The target is a DUF3263 domain-containing protein from Kocuria, possibly a single domain of it.

Target sequence: MSAPTTTAHHGALRFGLPPDEAFPAELRALSMTELQVLHSRMCRQLDQEYLTAPYGPHPCTTGRLQDVLGELDAREGA

Starting nanobody, numbered sequentially along the chain: DVQLQESGGGLVQAGGSLRLSCAASGSISKFSYLGWWRQAPGKEREFVARIINEDDTLLADSVKGRFTISIDSAENTLALQMNRLKPEDTAVYYCFAIGRADYWGQGTQVTVSS

The predicted pose of the binder on its target:
């Protein structure tokens, strides 16, 4: 079995969630803490895309944030 | 659907101040990521500022210390306070919000004369 702890990417701090990184298939399966962390990662990814992309953020990133906001709304009744 | 409308633009002398407002037709609290971008003639769009959940702000380095972004829940508006304006701040300013979809306003012109 491979040793994931030897991967350079595993040891680096990650604030965003780039479009080519996996996104959870079932948001309803996440704990509230996990969902809030995911929301934060999507917001950080939007920051990077707005700051660096002349054409605005990747549609995948905005769509993922929309999905996370939808799940948060469903749990809070707001 | 949600509509965004900017106001508060105009002509101002360098060193002056303007306050931009962005009114939303729905509750602005349904958006968690809101902000402003701007575009001067012949230039690419430039991020200005954004606010997350009414209290987590980020401003572009070019405006940090001079601009402030906020949400006025009572007025249901997103605001951009612009102080110590410079001619290079001249642009059309657009508010944006991310919720069910991506929403942009129509823009408001800010012109800063020397």
């Amino acid at each position: 079995m491979s040793a994931p702890t030897t991967t350079a990417h595993h040891g680096a701090l990650r604030f965003g969630l780039p479009p080519d990184e996996a996104f959870p298939a079932e948001l309803r399966a996440l704990s509230m803490t996990e969902l809030q962390v995911l929301h934060s990662r999507m917001c950080r990814q939007l920051d990077q895309e707005y700051l660096t992309a002349p054409y605005g953020p990747h549609p995948c990133t905005t769509g993922r944030l929309q999905d996370v906001l939808g799940e948060l709304d469903a749990r809070e009744g707001a | 659907d949600v509509q965004l409308q900017e106001s508060g633009g105009g002509l101002v002398q360098a060193g002056g101040s303007l306050r931009l407002s962005c009114a939303a037709s729905g509750s602005i609290s349904k958006f968690s990521y809101l902000g402003w971008w701007r575009q001067a003639p012949g230039k690419e769009r430039e991020f200005v500022a954004r606010i997350i959940n009414e209290d987590d702000t980020l401003l572009a380095d070019s405006v940090k210390g001079r601009f402030t972004i906020s949400i006025d829940s009572a007025e249901n508006t997103l605001a951009l306070q612009m102080n110590r304006l410079k001619p290079e701040d001249t642009a059309v300013y657009y508010c944006f919000a991310i919720g069910r979809a991506d929403y942009w306003g129509q823009g408001t012109q800010v012109t800063v004369s020397s």

All structures and binding outcomes here are computed predictions, with no affinity measurements behind them.

## Candidate 1

Replacing the binder's tyrosine 33 with isoleucine appears strongly detrimental to predicted binding. In the starting design, this CDR1 tyrosine lies against the target's Cys43, Leu46 and Tyr50 and hydrogen-bonds to Asp47. Isoleucine has neither ring nor hydroxyl, which may explain the loss, but the variant yields no reliable pose to inspect.

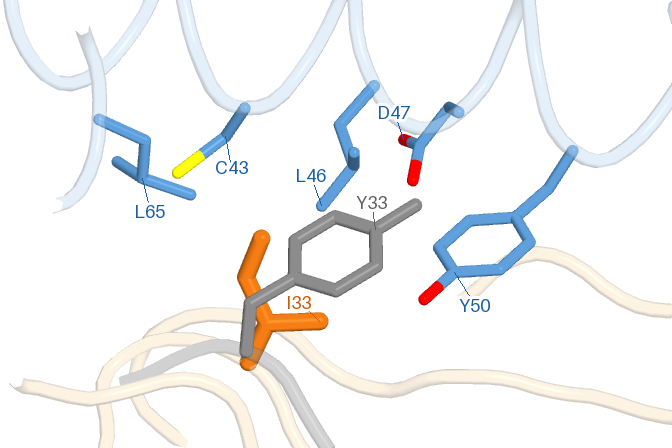
Tyrosine 33 to isoleucine, with the old side chain gray, the new one orange, and target Cys43, Leu46, Asp47 and Tyr50 blue. Only one of the repeated predictions is pictured each time, with dashes for its possible hydrogen bonds; only those that persist from model to model count as bonds in the text.

## Candidate 2

The tyrosine 33 to valine variant is predicted to show much weaker binding than the current lead, still the starting design. Again the binder cannot be placed with confidence. Valine is smaller still, so this design seems to depend on the tyrosine's reach or hydrogen bonding.

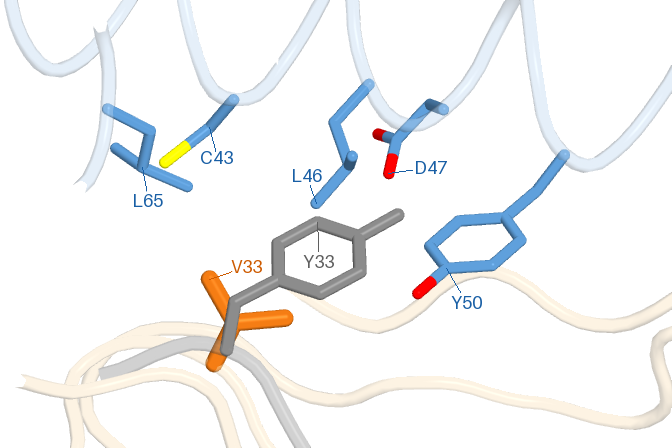
Tyrosine 33 to valine, near target Cys43, Leu46, Asp47 and Tyr50.

## Candidate 3

One would expect the arginine 50 to tyrosine variant to bind far more weakly than the lead. This CDR2 arginine forms a salt bridge with the target's Asp47, although it also sits near the like-charged Arg44. The variant's pose is uncertain, but losing the bridge plausibly outweighs any relief from repulsion.

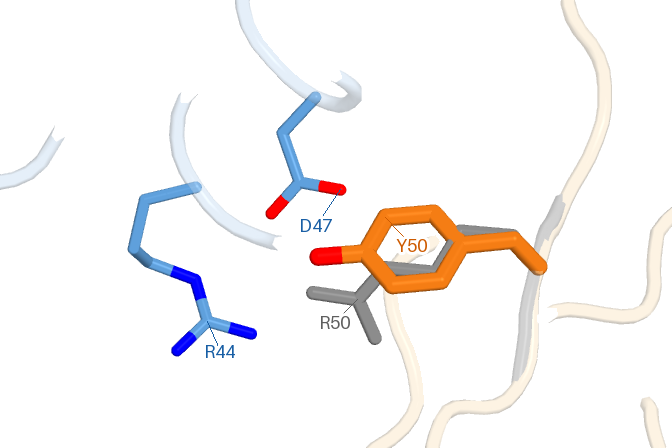
Arginine 50 to tyrosine, laid onto the earlier pose beside target Arg44 and Asp47.

## Candidate 4

Changing aspartate 56 to tyrosine appears highly detrimental to modelled binding. The aspartate, also in CDR2, pairs with the target's Arg44. A bulky, neutral ring cannot supply that countercharge, a likely cause of the decline, though no dependable pose emerges.

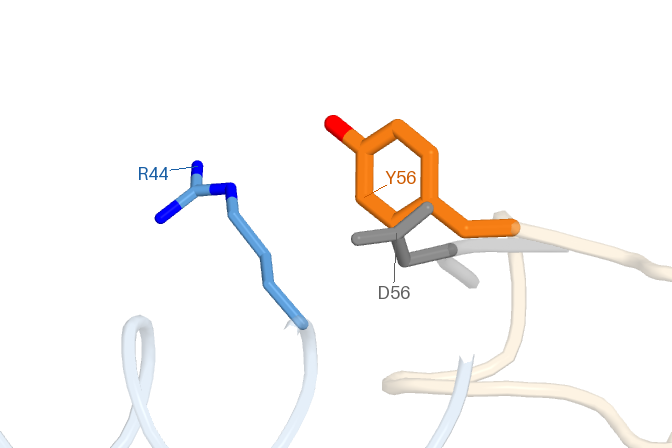
Aspartate 56 to tyrosine, beside target Arg44.

## Candidate 5

The alanine 101 to serine variant is predicted to bind on par with the lead. Either residue at this CDR3 position only grazes the target's Gln66, so the added hydroxyl seems to find little to do. Alanine stays.

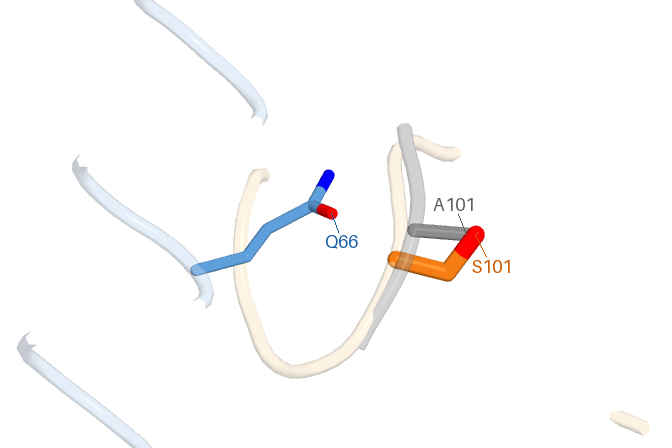
Alanine 101 to serine, near target Gln66.

## Candidate 6

One would expect the isoleucine 98 to tyrosine variant to bind much less tightly than the lead. From CDR3, the isoleucine rests on the target's Leu46 and Leu65. A hydroxyl may be unwelcome on this hydrophobic patch, but without a trustworthy pose that remains conjecture.

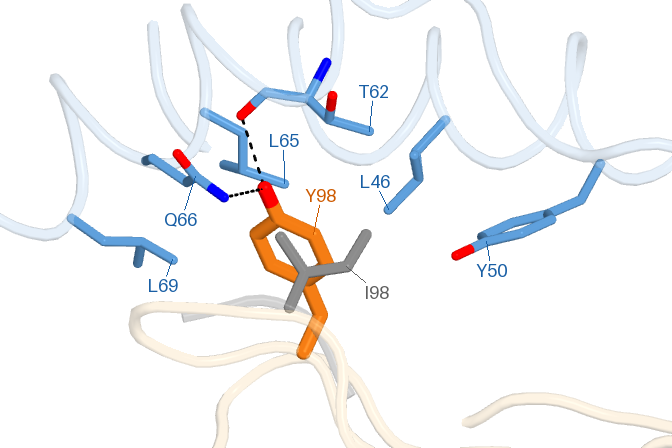
Isoleucine 98 to tyrosine, near target Leu46, Thr62 and Leu65.

## Candidate 7

Replacing isoleucine 98 with leucine appears detrimental to predicted binding, though less so than tyrosine. This variant also lacks a clear pose. Leucine matches isoleucine in size and hydrophobicity but branches differently, suggesting that shape matters against the target's two leucines.

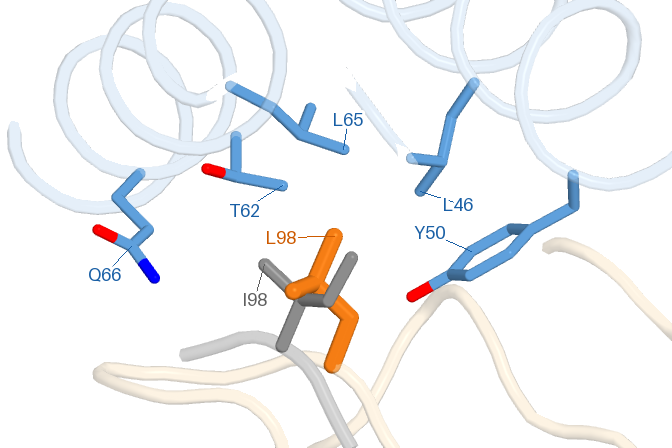
Isoleucine 98 to leucine, near target Leu46, Thr62 and Leu65.

## Candidate 8

The aspartate 102 to asparagine variant should, by prediction, match the lead in binding. Both side chains at this CDR3 position touch the target's Thr62 and hydrogen-bond to Thr62 and Gln66. Those partners are neutral, so the charge is probably dispensable. The lead keeps aspartate.

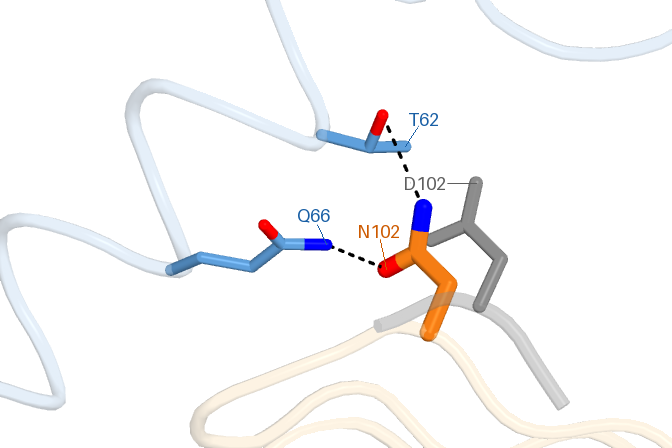
Aspartate 102 to asparagine, beside target Thr62 and Gln66.

## Candidate 9

One would expect the isoleucine 98 to tryptophan variant to bind about as tightly as the lead. Tryptophan retains the target's Leu46 and Leu65 and adds Thr62, so bulk alone cannot explain the earlier results here.

Gains and losses elsewhere seem to cancel. The binder's Trp37 meets the target's Tyr50, and the binder's Arg100 backbone bonds to target Gln66. Meanwhile, the binder's Tyr33 and Phe47 lose their packing with Tyr50. Isoleucine is retained.

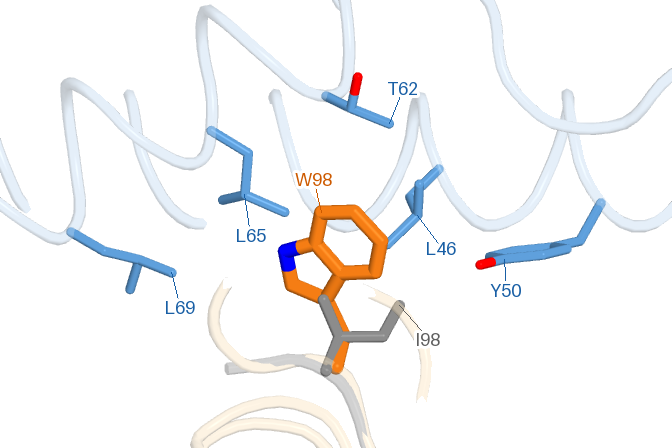
Isoleucine 98 to tryptophan, with the old binder laid onto the new pose near target Leu46, Thr62 and Leu65.

## Candidate 10

Changing arginine 50 to valine appears severely detrimental to computed binding. No convincing pose is found. A small neutral residue fares as poorly as a large one, which points to the lost salt bridge with the target's Asp47.

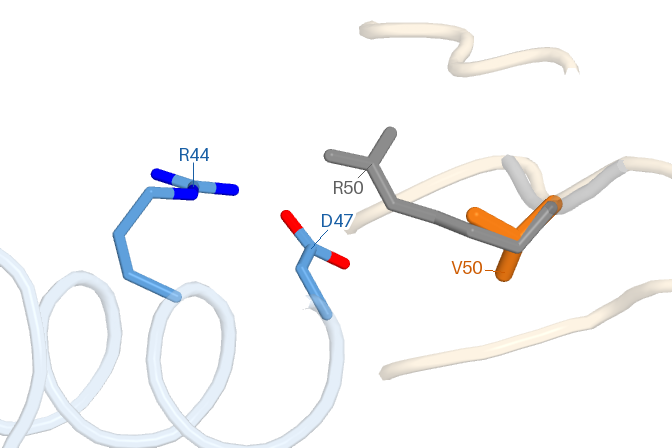
Arginine 50 to valine, laid onto the earlier pose beside target Arg44 and Asp47.

## Candidate 11

The leucine 58 to phenylalanine variant is predicted to show weaker binding than the lead. This CDR2 leucine lies against the target's Asp47, whereas phenylalanine contacts Leu51 instead. A hydrophobic partner looks reasonable for the ring, so the contacts alone do not explain the drop.

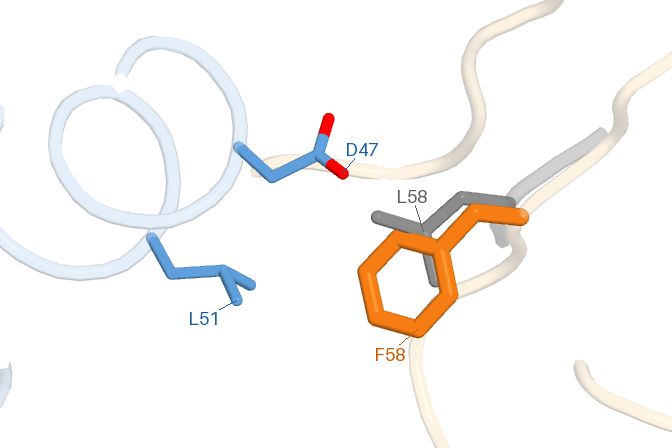
Leucine 58 to phenylalanine, near target Asp47 and Leu51.

## Candidate 12

One would expect the phenylalanine 31 to tyrosine variant to bind far more tightly than the lead. The CDR1 phenylalanine has no consistent target contact. Tyrosine hydrogen-bonds to the target's Gln36, nestles against Gln36, His39 and Leu72, and bonds to His39 through its backbone. The added hydroxyl plausibly anchors the ring in this partly polar site.

The binder's Tyr33 also gains target Leu65, while its Ser32 loses a bond to target His39 and its Asp102 leaves target Thr62. This variant becomes the current lead, and Tyr31 is carried forward.

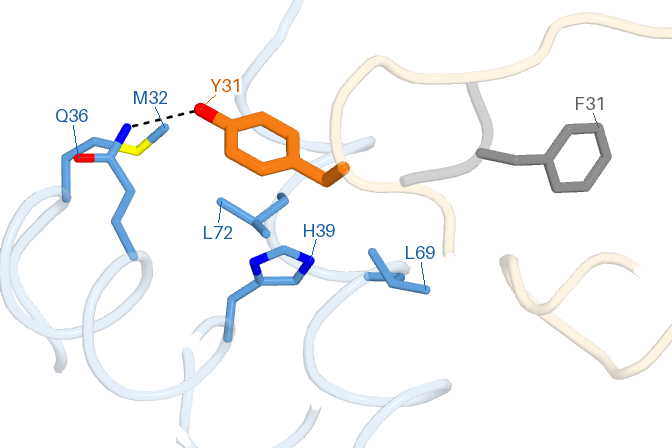
Phenylalanine 31 to tyrosine, with the old binder laid onto the new pose near target Gln36, His39 and Leu72.

## Candidate 13

Replacing aspartate 102 with tyrosine appears strongly detrimental to predicted binding. The aspartate's hydrogen bond to the target's Gln66 gives way to a bond with Tyr50 and contact with Thr62. The binder's Lys30 gains a salt bridge to target Asp73, and its Ser32 regains target His39. However, the binder's Tyr31 loses its hydrogen bonds and its packing on His39, and that disruption probably outweighs the gains.

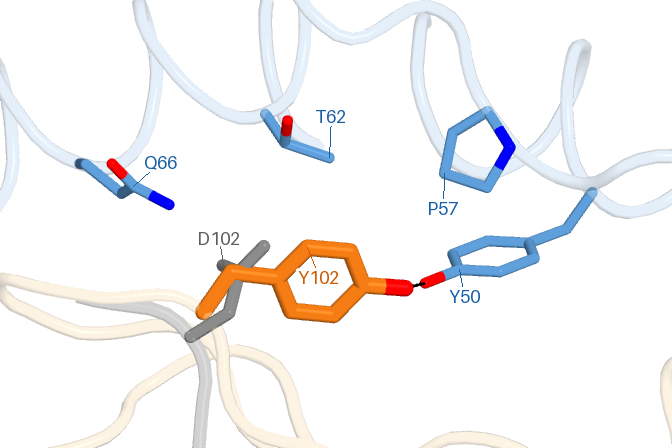
Aspartate 102 to tyrosine, near target Tyr50, Thr62 and Gln66.

## Candidate 14

The tyrosine 33 to isoleucine variant, now made alongside Tyr31, is predicted to bind on par with the lead. Isoleucine keeps the target's Cys43, Leu46 and Leu65 but gives up Tyr50 and the bond to Asp47. The binder's Trp37 and Arg50 take up contact with the target's Tyr50.

This same replacement is very costly in the starting design, so anchoring by Tyr31 may make position 33 more forgiving. The lead keeps Tyr33.

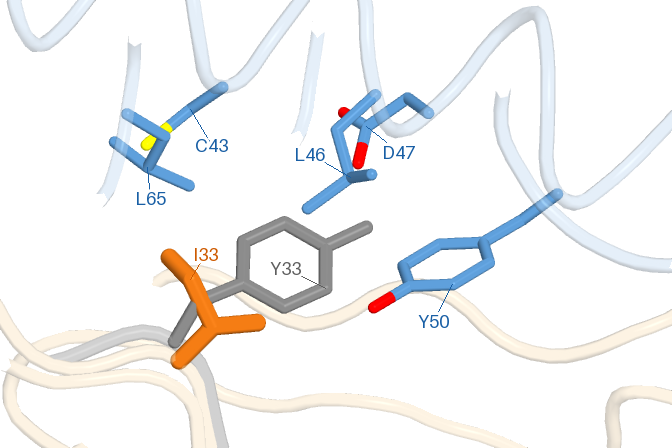
Tyrosine 33 to isoleucine, near target Cys43, Leu46, Asp47, Tyr50 and Leu65.

## Candidate 15

One would expect the aspartate 102 to glycine variant to bind more weakly than the lead. Glycine only brushes the target's Gln66, and the hydrogen bond disappears. The binder's Ser32 and Arg100 pick up target Leu69 and Asp73, respectively, but its Tyr31 again loses both hydrogen bonds. A compact polar residue at 102 may help hold the pose that Tyr31 needs.

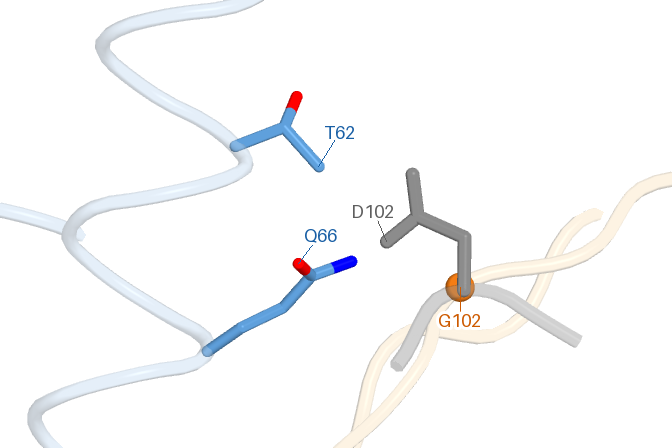
Aspartate 102 to glycine, near target Thr62 and Gln66.

## Candidate 16

Changing arginine 100 to asparagine appears inconsequential for predicted binding. This CDR3 arginine merely skims the target's Gln66, Gly70 and Asp73, and asparagine skims only Gln66. There seems to be little to lose, and arginine stays.

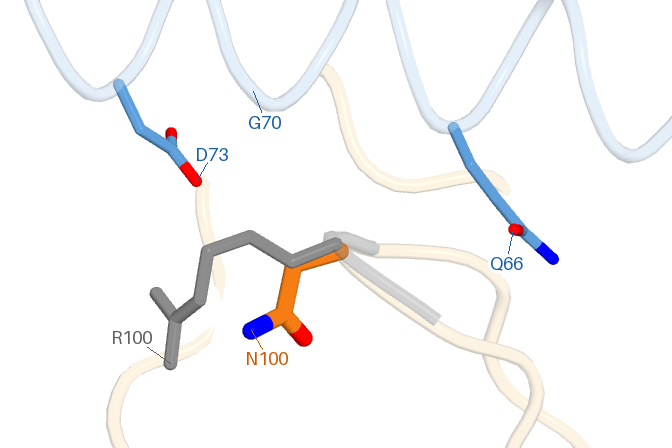
Arginine 100 to asparagine, near target Gln66, Gly70 and Asp73.

## Candidate 17

The alanine 101 to threonine variant is predicted to bind much like the lead. Alanine's faint contact with the target's Gln66 is lost, and threonine finds no lasting partner, while the binder's Gly99 backbone bonds to Gln66. As with serine, this side chain seems peripheral, and the replacement is not kept.

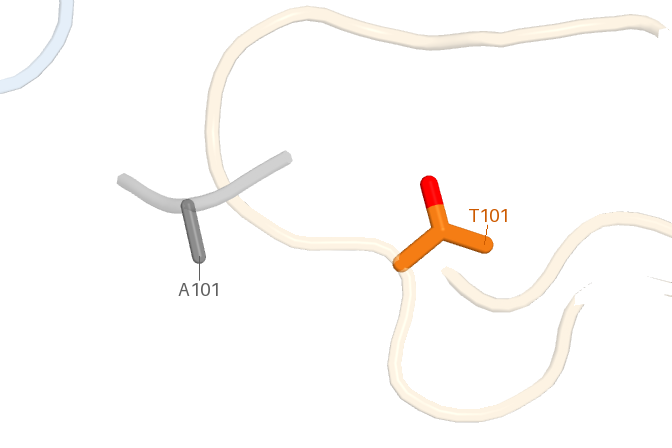
Alanine 101 to threonine, with the old binder laid onto the new pose and no target residue close enough to draw.

## Candidate 18

One would expect the phenylalanine 96 to serine variant to bind more tightly than the lead. The CDR3 phenylalanine leans on the target's Tyr50, whereas serine makes no regular target contact. The binder's framework Trp37 now meets Tyr50, while its Asp102 loses the bond to target Gln66. Removing the ring may let Tyr50 settle against the tryptophan, although that contact also arises in variants with no predicted gain. Ser96 is kept.

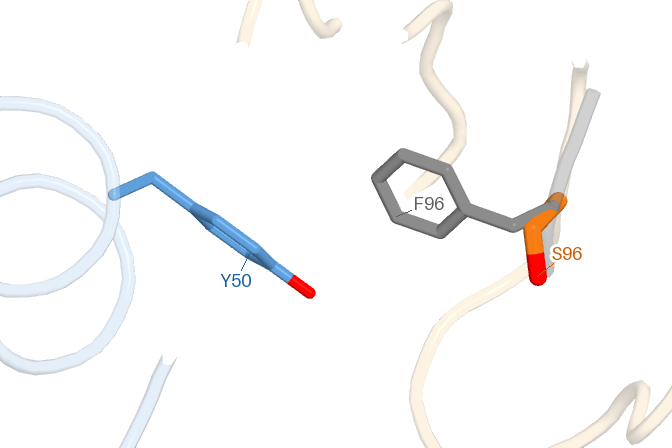
Phenylalanine 96 to serine, beside target Tyr50.

## What the predictions favor

The best design overall combines phenylalanine 31 to tyrosine with phenylalanine 96 to serine. It has a confidently modelled interface and is predicted to bind far better than the start.

Final sequence: DVQLQESGGGLVQAGGSLRLSCAASGSISKYSYLGWWRQAPGKEREFVARIINEDDTLLADSVKGRFTISIDSAENTLALQMNRLKPEDTAVYYCSAIGRADYWGQGTQVTVSS

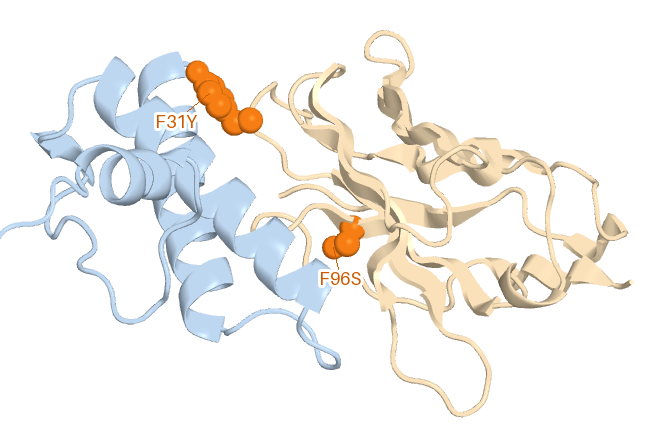
The final complex, with the target pale blue, the binder pale orange and the replaced side chains as orange spheres.

Against this helical surface, the predictions favor tyrosine at binder position 31, hydrogen-bonding to the target's Gln36 and His39 and lying against Leu72 and Glu76. In the center, the target's Cys43, Leu46, Tyr50 and Leu51 take hydrophobic cover from the binder's Tyr33, Trp37, Phe47, Ile52, Leu58 and Ile98. Position 98 suits isoleucine or tryptophan, and position 96 does better with a small serine than with phenylalanine.

Among polar binder residues, the predictions favor Arg50 opposite the target's Asp47, and aspartate or asparagine at 102. Asp56 also seems worth keeping, although its initial bridge to target Arg44 is not among the final contacts. Positions 100 and 101 tolerate the replacements tried, though in the final model Arg100 touches target Leu69 and pairs with Asp73.

The replacements to avoid in the binder are neutral residues at 50, tyrosine at 56, phenylalanine at 58, leucine or tyrosine at 98, and tyrosine or glycine at 102. Small aliphatic residues at 33 are risky, with isoleucine tolerated only once Tyr31 is present. Above all, the predictions favor designs that keep Tyr31 seated against the target's Gln36 and His39.